The target is a Roadblock/LAMTOR2 domain-containing protein from Thermoprotei.

Target sequence: MSYRQFLVAVESAFRAKGCLATIKNDVLLAKCLSGSIQMAYVVEREIEGFIRLSLLTDVPVEGAEGDILDYNFSLYGVKVMRDSEGFLVLAFELPEDCAMLLGAGRLLKEAERLSDLYRKVRDFLFKSRS

Starting minibinder sequence: SKRRILYKLIRIHLIIDRIASLSEELGDEKGKEFLKNFDAIKEIAEKVFTDDDDDFDWDDIDEDEFEEYLDEALDELQDALEELEKKKKKN

This is the structural model for those sequences.
Amino acid sequence: MSYRQFLVAVESAFRAKGCLATIKNDVLLAKCLSGSIQMAYVVEREIEGFIRLSLLTDVPVEGAEGDILDYNFSLYGVKVMRDSEGFLVLAFELPEDCAMLLGAGRLLKEAERLSDLYRKVRDFLFKSRS
Amino acid sequence: SKRRILYKLIRIHLIIDRIASLSEELGDEKGKEFLKNFDAIKEIAEKVFTDDDDDFDWDDIDEDEFEEYLDEALDELQDALEELEKKKKKN
């Protein structure tokens, strides 16, 4: 399975769950409504050999970077990050060959996990700033 | 780069949606009126998740100039969202 074929499979899987999804510039972009929250996902190959599934958010991290580092210590297999624009981003990464073997279903499972984690991280950050 | 532009369009989309939702929740007409200033960029950002973005020609854009435009829009939108979130906390 090629990377492009993998992205097409992921696109189909997101669409099957009722999400908007498209592939642009070798990157999969998806938007899912989860409750009242729009979840925006990006699937891309940043460094050859790895696939990254990112949940992009509108939540600024400024002032809570240390809390995010502490929160990360309790997590397995995901990254909670501040991007270059200062926004909270959650990511799941795995080797490309593993992603191709496990298939699009695994990425969709991890997308759901990222949305669940986002709700927790957002609540944590909101309480920390209060 | 095209990747950075896509990320910024996604962010703009999310923030506009959040401002609209908060303005409705709080009954804040200034937030609703503010968003009218962003109708053009809202349309571009909404199409980022669709196959049909014929209105956007990646080959004809000046990427640096467009990215600067998006950065300015993001700054204004972030300020507006922050103000609305402060109103929500006081309520």
């Amino acid at each position: 399975m090629s990377y492009r074929q993998f992205l097409v499979a992921v696109e189909s899987a997101f669409r099957a769950k009722g999400c908007l999804a498209t592939i642009k510039n070798d990157v999969l972009l998806a938007k899912c409504l989860s409750g009242s929250i729009q979840m925006a996902y990006v699937v891309e190959r940043e460094i050859e050999g790895f696939i990254r599934l990112s949940l992009l958010t509108d939540v600024p991290v400024e002032g809570a970077e240390g809390d995010i580092l502490d929160y990360n210590f309790s997590l397995y297999g995901v990254k909670v990050m501040r991007d270059s624009e200062g926004f909270l981003v959650l990511a799941f990464e795995l080797p490309e060959d593993c992603a191709m073997l496990l298939g699009a279903g695994r990425l969709l499972k991890e997308a759901e996990r990222l949305s669940d984690l986002y709700r927790k991280v957002r609540d944590f950050l909101f309480k920390s700033r209060s | 780069s095209k990747r950075r532009i896509l990320y910024k369009l996604i962010r703009i989309h999310l923030i506009i949606d959040r401002i609209a939702s908060l303005s409705e929740e709080l009954g804040d007409e200034k937030g609703k009126e503010f968003l009218k200033n962003f109708d053009a960029i809202k349309e571009i950002a909404e199409k980022v998740f669709t196959d049909d973005d014929d209105d956007f020609d990646w080959d004809d854009i000046d990427e640096d100039e467009f990215e600067e435009y998006l950065d300015e829009a993001l700054d204004e939108l972030q300020d507006a969202l922050e103000e609305l979130e402060k109103k929500k906390k006081k309520n």

All structures and effects on binding described here are computed, and none has been tested by experiment.

The first mutant changes binder Tyr7 to Phe, Asp17 to Phe, Arg18 to His and Glu85 to Gln. Its predicted affinity is higher, and it becomes the parent sequence. In helix 1, Phe7 gives up a hydrogen bond to target Glu44 but still rests against target Val42 and Leu56. Phe17 packs against target Gln38 and His18 hydrogen-bonds to target Asp58, partners their predecessors only grazed, while binder Gln85 makes no lasting contact. The closer fit at 17 and 18 may explain the gain, although no substitution is isolated.

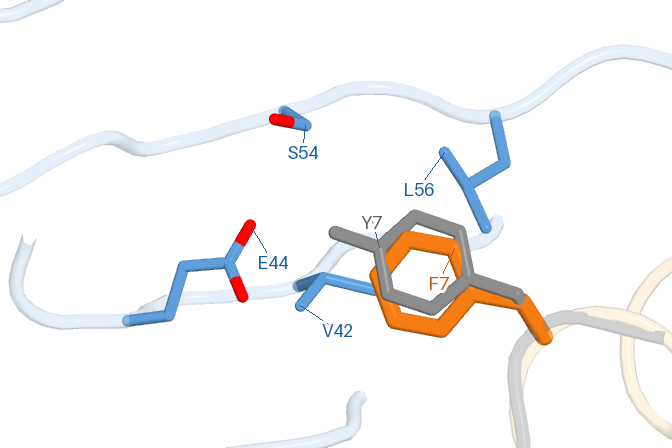
Tyr7 to Phe, with the old side chain gray, the new one orange, and target Val42, Glu44, Ser54 and Leu56 blue. Throughout, dashed lines are the polar contacts of just the one model drawn; a bond that most other predictions lack is treated as absent in the text.

With Phe7 to Tyr, Leu14 to Lys, Lys47 to His and Lys89 to Arg, predicted binding is much weaker, and the parent sequence stays. Tyr7 regains its hydrogen bond, and position 89 loses target Phe126. A likely cost is the charge of Lys14, placed where leucine fitted against target Gln38, Ala40 and Thr57; its new hydrogen bond to the target backbone may not repay the loss of surrounding water.

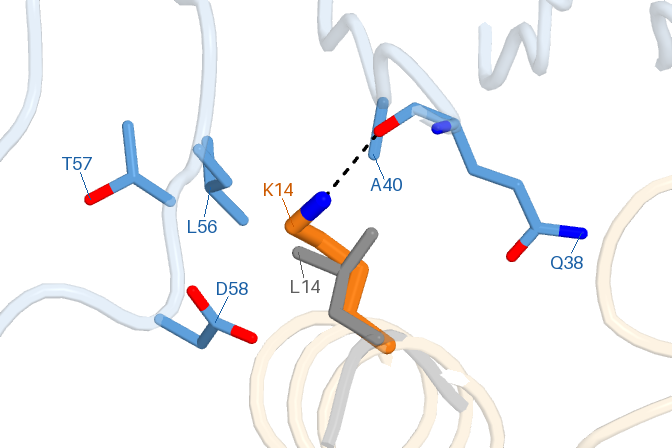
Leu14 to Lys, beside target Gln38, Ala40, Leu56 and Thr57.

Combining Arg11 to Asp, Phe17 to Leu, Phe49 to Glu and Leu81 to Tyr is expected to reduce affinity greatly, and the mutant is discarded. No reliable complex emerges, so only the old contacts offer clues. Arg11 formed a salt bridge with target Asp83, which aspartate would probably repel. Phe49, in helix 2, lay against target Leu29, Ala30, Lys31 and Ala40, a largely nonpolar patch ill suited to glutamate.

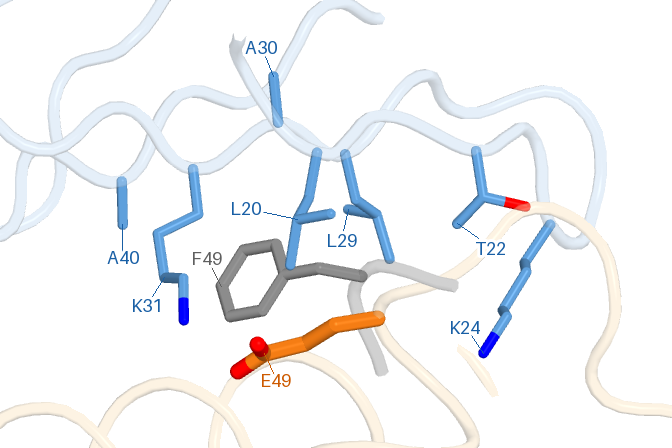
Phe49 to Glu, overlaid on the earlier pose, near target Leu29, Ala30, Lys31 and Ala40.

Lys2 to Arg, Lys47 to Ser and Asp60 to Glu leave predicted affinity about the same and are not retained. Positions 2 and 60 have little or no contact with the target. Position 47 hydrogen-bonds to target Lys24 through its backbone, which serine also does.

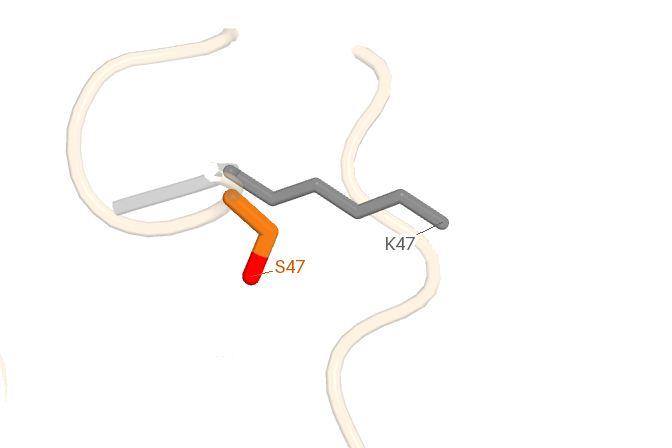
Lys47 to Ser, with no target residue near enough to draw.

For Phe7 to Leu, Phe17 to Trp and Gln78 to Ile, predicted binding is essentially unchanged, and the parent sequence stands. Each position keeps its partners: target Val42 and Leu56 for Leu7, target Gln38 for Trp17, and target Phe87 for Ile78. These sites appear to accept different shapes.

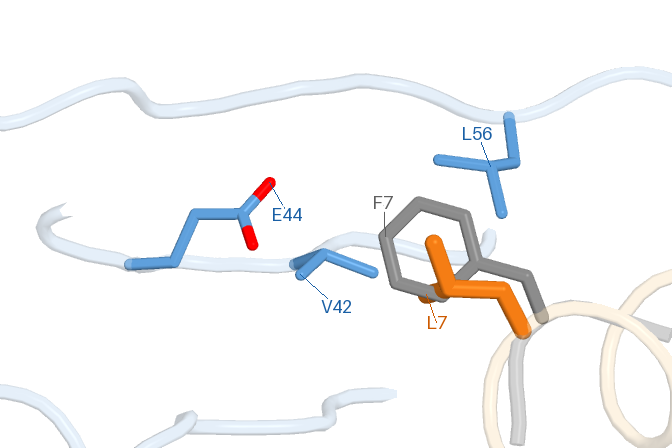
Phe7 to Leu, beside target Val42, Glu44 and Leu56.

The next mutant carries His13 to Ala, Glu24 to Asp, Leu74 to Ile and Lys86 to Glu. Its predicted affinity is far lower, and it is set aside. Alanine removes the hydrogen bond and packing between His13 and target Lys31, a plausible cost. Ile74 now meets target Phe87 while binder Gln78 loses it, and the backbone bond from binder Lys47 to target Lys24 disappears. Binder positions 24 and 86 stay outside the interface.

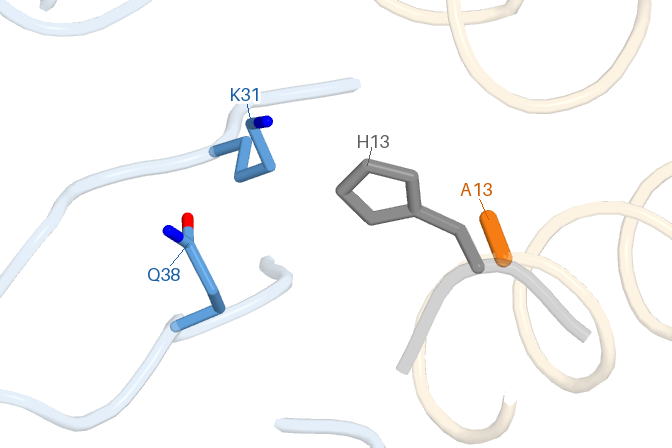
His13 to Ala, beside target Lys31 and Gln38.

Predicted binding is much weaker with Ile10 to Pro, Arg11 to Tyr, Phe17 to Met and Phe49 to Leu, so none is kept. The binder cannot be placed with confidence. Proline may disrupt helix 1 where Ile10 met target Leu56, and tyrosine cannot reproduce the salt bridge to target Asp83.

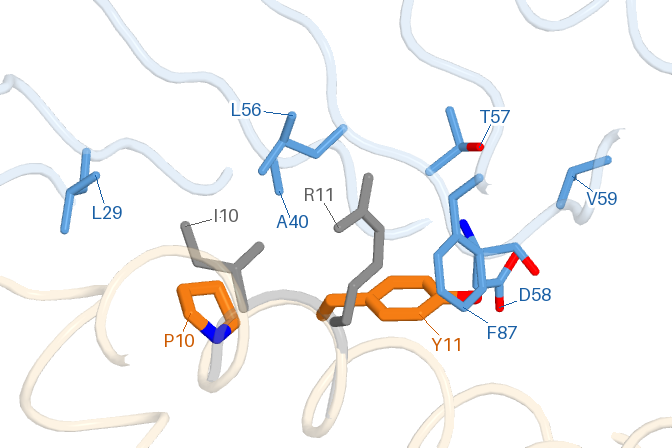
Arg11 to Tyr and Ile10 to Pro, overlaid on the earlier pose, near target Leu56, Thr57 and Phe87.

Together, Leu6 to Ile, Ser21 to Val and Asn91 to Gln are expected to enhance affinity, and this mutant becomes the parent sequence. Their own contacts explain little: Ile6 only brushes target Leu29, where leucine packed against target Lys24 and Leu29, Val21 grazes target Ser36, and Gln91 has no stable partner. However, binder Phe17 now extends across target Leu33, Ser36 and Ile37. Valine, one helical turn away, may help seat the ring.

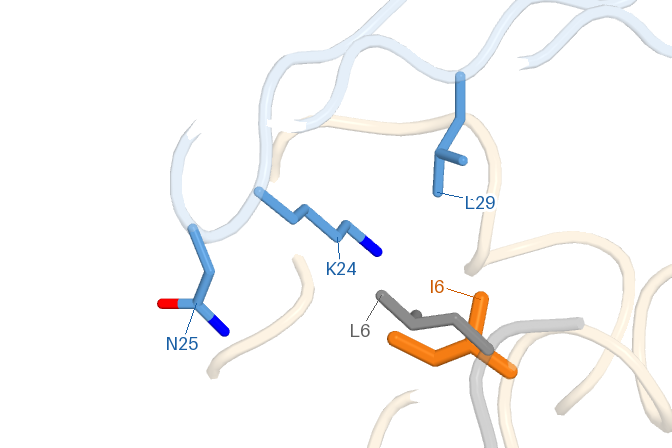
Leu6 to Ile, beside target Lys24, Asn25 and Leu29.

After Val21 to Ala, Phe49 to Leu and Lys89 to Glu, predicted affinity is much lower, and the parent sequence is retained. Leu49 reaches only target Lys31, and binder Phe17 loses target Leu33 and Ser36. In helix 3, Lys89 hydrogen-bonded to the backbone of target Phe126, Lys127 and Arg129, whereas glutamate cannot donate such bonds and hardly reaches this segment. Any of these losses could contribute.

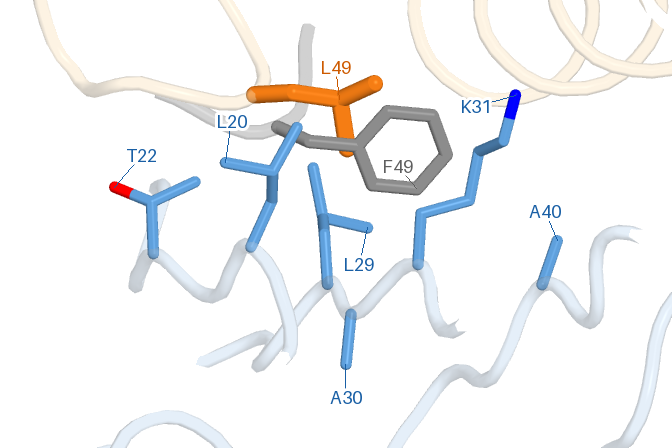
Phe49 to Leu, beside target Leu29, Ala30, Lys31 and Ala40.

Arg4 to Lys, Arg11 to Glu, Lys47 to Arg and Leu81 to Ile are expected to reduce affinity sharply and are dropped. Arg11 engaged target Asp83, Phe87 and the Thr57 backbone, but binder Glu11 lies instead by target Lys31 and Gln38. This suggests that charge reversal displaces the binder. Position 47 also loses target Lys24, while positions 4 and 81 had little contact to lose.

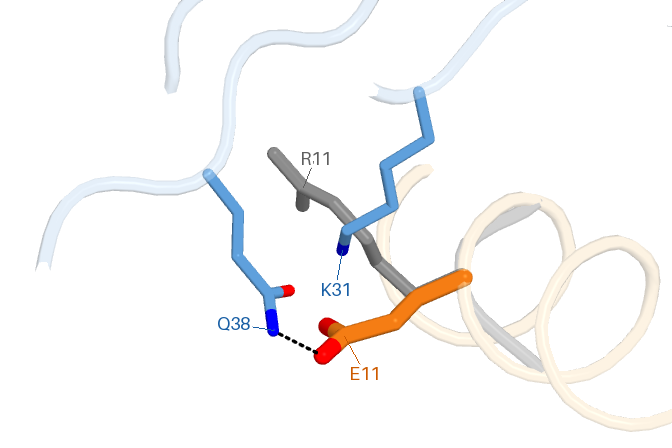
Arg11 to Glu, with the old binder overlaid on the new pose, near target Lys31 and Gln38.

A mutant with His13 to Phe, Thr50 to Val, Asp53 to Pro and Lys89 to Arg has similar predicted affinity and is not adopted. Phe13 loses the hydrogen bond to target Lys31 but packs against it and target Gln38, so packing may suffice here. Arg89 still donates hydrogen bonds to the target's C-terminal backbone. In the binder loop, Val50 loses a backbone bond to target Thr22, and Pro53 gives up only a marginal contact.

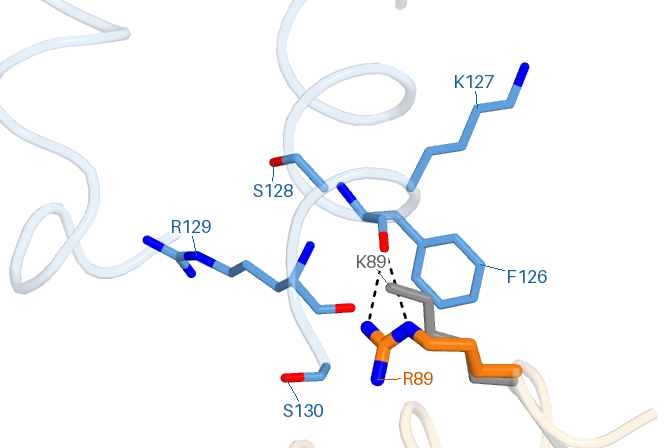
Lys89 to Arg, beside target Phe126 through Ser130.

Predicted binding changes little with His13 to Leu, Ile15 to Leu and Phe17 to His, and the parent sequence remains. Leu13 keeps packing against target Lys31, whereas Leu15 loses target Phe87. His17 covers less surface but hydrogen-bonds to the backbone of target Ser36. That bond and a new salt bridge from binder Glu46 to target Lys31 may offset the losses.

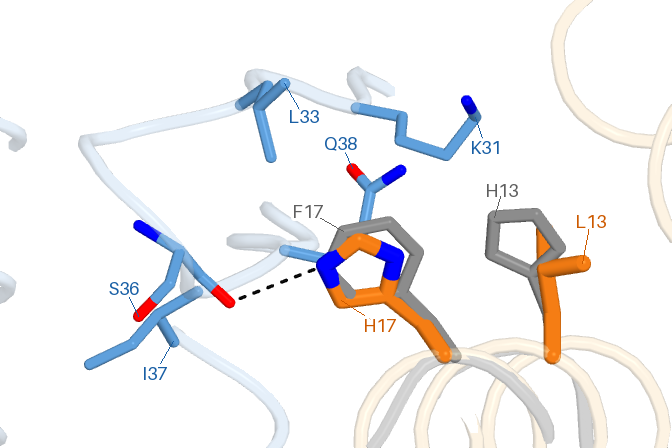
Phe17 to His and His13 to Leu, beside target Lys31, Leu33, Ser36 and Gln38.

The substitutions Leu14 to Arg, Ile15 to Val, Asp51 to Phe and Lys89 to Gln give far lower predicted affinity and are rejected. Without a trustworthy pose, the cause is uncertain. Arginine would bring bulk and charge to the leucine site by target Ala40, and Phe51 could keep neither the salt bridge to target Arg15 nor a side-chain hydrogen bond to target Thr22.

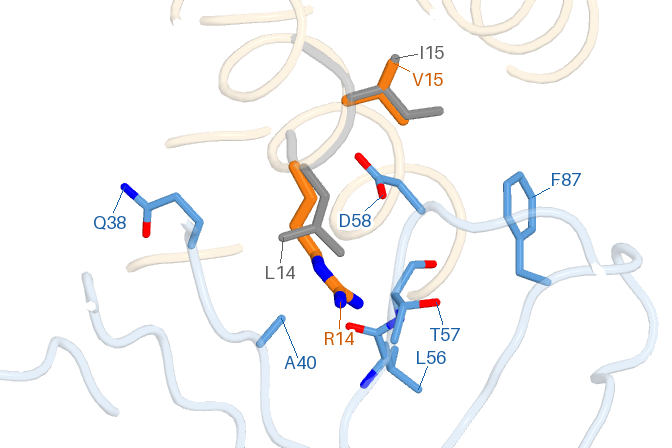
Leu14 to Arg and Ile15 to Val, overlaid on the earlier pose, near target Ala40, Thr57 and Phe87.

With Ile6 to Ala, Arg11 to Met and Val48 to Asn, predicted binding is far weaker, leaving the parent sequence in place. No dependable pose is found. Ile6 was peripheral and Val48 bonded to target Lys24 through its backbone, so suspicion falls on methionine, which is long but has no charge to pair with target Asp83.

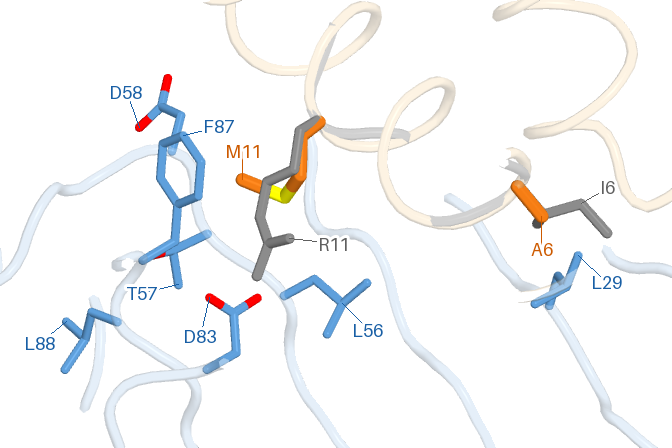
Arg11 to Met and Ile6 to Ala, overlaid on the earlier pose, near target Leu29, Asp83 and Phe87.

Phe17 to Tyr, Phe49 to Leu, Leu81 to Ala and Lys89 to Leu are expected to reduce affinity and are not carried forward. Tyr17 preserves most of the ring's packing, and Ala81 loses only a glancing contact. Leu49 again touches just target Lys31, while Leu89 lies against target Phe126 and Ser130 without hydrogen bonds, making these the likelier costs.

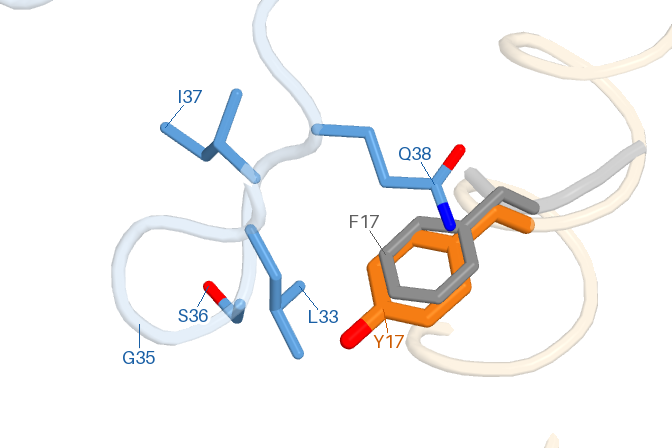
Phe17 to Tyr, beside target Leu33, Ser36, Ile37 and Gln38.

For His13 to Ile, Phe17 to Asp and Phe49 to Met, predicted affinity is lower, and the parent sequence is kept. Ile13 scarcely reaches target Lys31; Asp17 forms a salt bridge with that lysine but abandons target Leu33, Ser36 and Ile37. Met49 retains much of the original packing, yet neighboring positions 47 and 48 lose their backbone bonds to target Lys24. The new charge pair apparently cannot compensate.

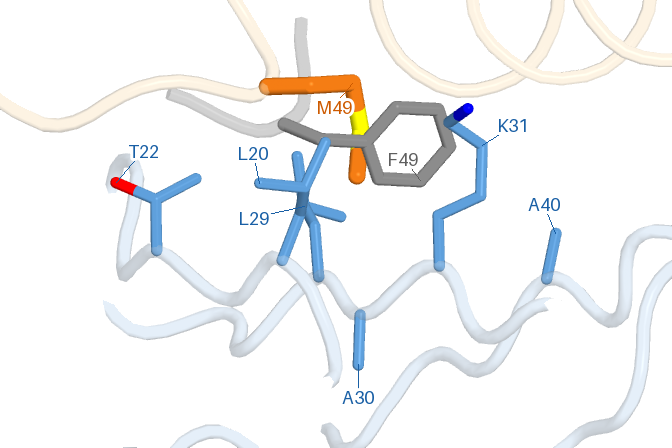
Phe49 to Met, beside target Leu29, Ala30, Lys31 and Ala40.

Ile15 to Leu, Phe17 to His, Lys47 to Phe and Val48 to Ile give weaker predicted binding and are not retained. Leu15 loses target Phe87, and His17 meets only target Gln38. Both were tolerated earlier alongside Leu13, which points tentatively to Phe47 and Ile48, where the backbone bonds to target Lys24 vanish.

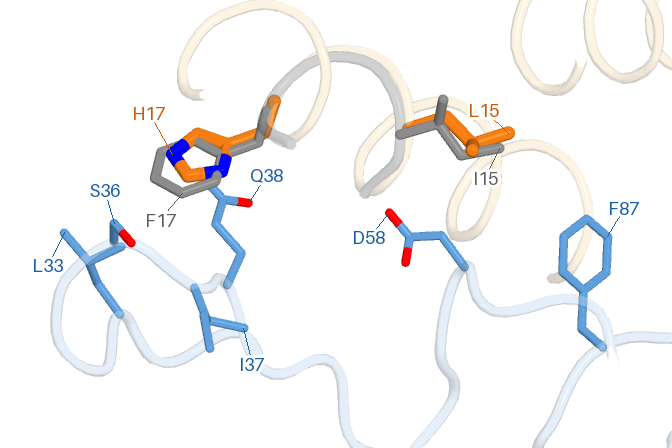
Phe17 to His and Ile15 to Leu, beside target Ser36, Gln38, Asp58 and Phe87.

The best design overall carries Leu6 to Ile, Tyr7 to Phe, Asp17 to Phe, Arg18 to His, Ser21 to Val, Glu85 to Gln and Asn91 to Gln. Its predicted affinity is higher than that of the starting design, and its interface is modeled with confidence.

Final sequence: SKRRIIFKLIRIHLIIFHIAVLSEELGDEKGKEFLKNFDAIKEIAEKVFTDDDDDFDWDDIDEDEFEEYLDEALDELQDALEELQKKKKKQ

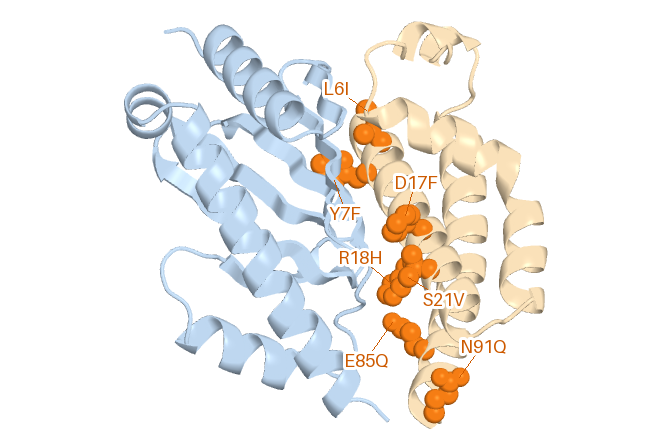
The final complex, with the target pale blue, the binder pale orange and side chains that differ from the start as orange spheres.

The predictions favor a binder with Arg11 against target Asp83, Thr57 and Phe87, nonpolar Leu14 by target Ala40, and aromatic Phe49 across target Leu29 to Lys31. Every mutant altering one of these has lower predicted affinity, although always in combination with other substitutions. Around this core, they favor a ring at 17 spanning target Leu33 and Ser36 to Gln38, a hydrogen-bonding residue at 18 for target Asp58, and a side chain at 13 that packs against target Lys31. They also support keeping a positive hydrogen-bond donor at 89 for the target's C-terminal backbone, and the backbone of 47 and 48 within reach of target Lys24. Position 7 accepts phenylalanine or leucine. The changes to avoid are charge at 14, neutral or acidic residues at 11, nonaromatic residues at 49 and, more tentatively, alanine at 13, proline within helix 1 and loss of binder Asp51.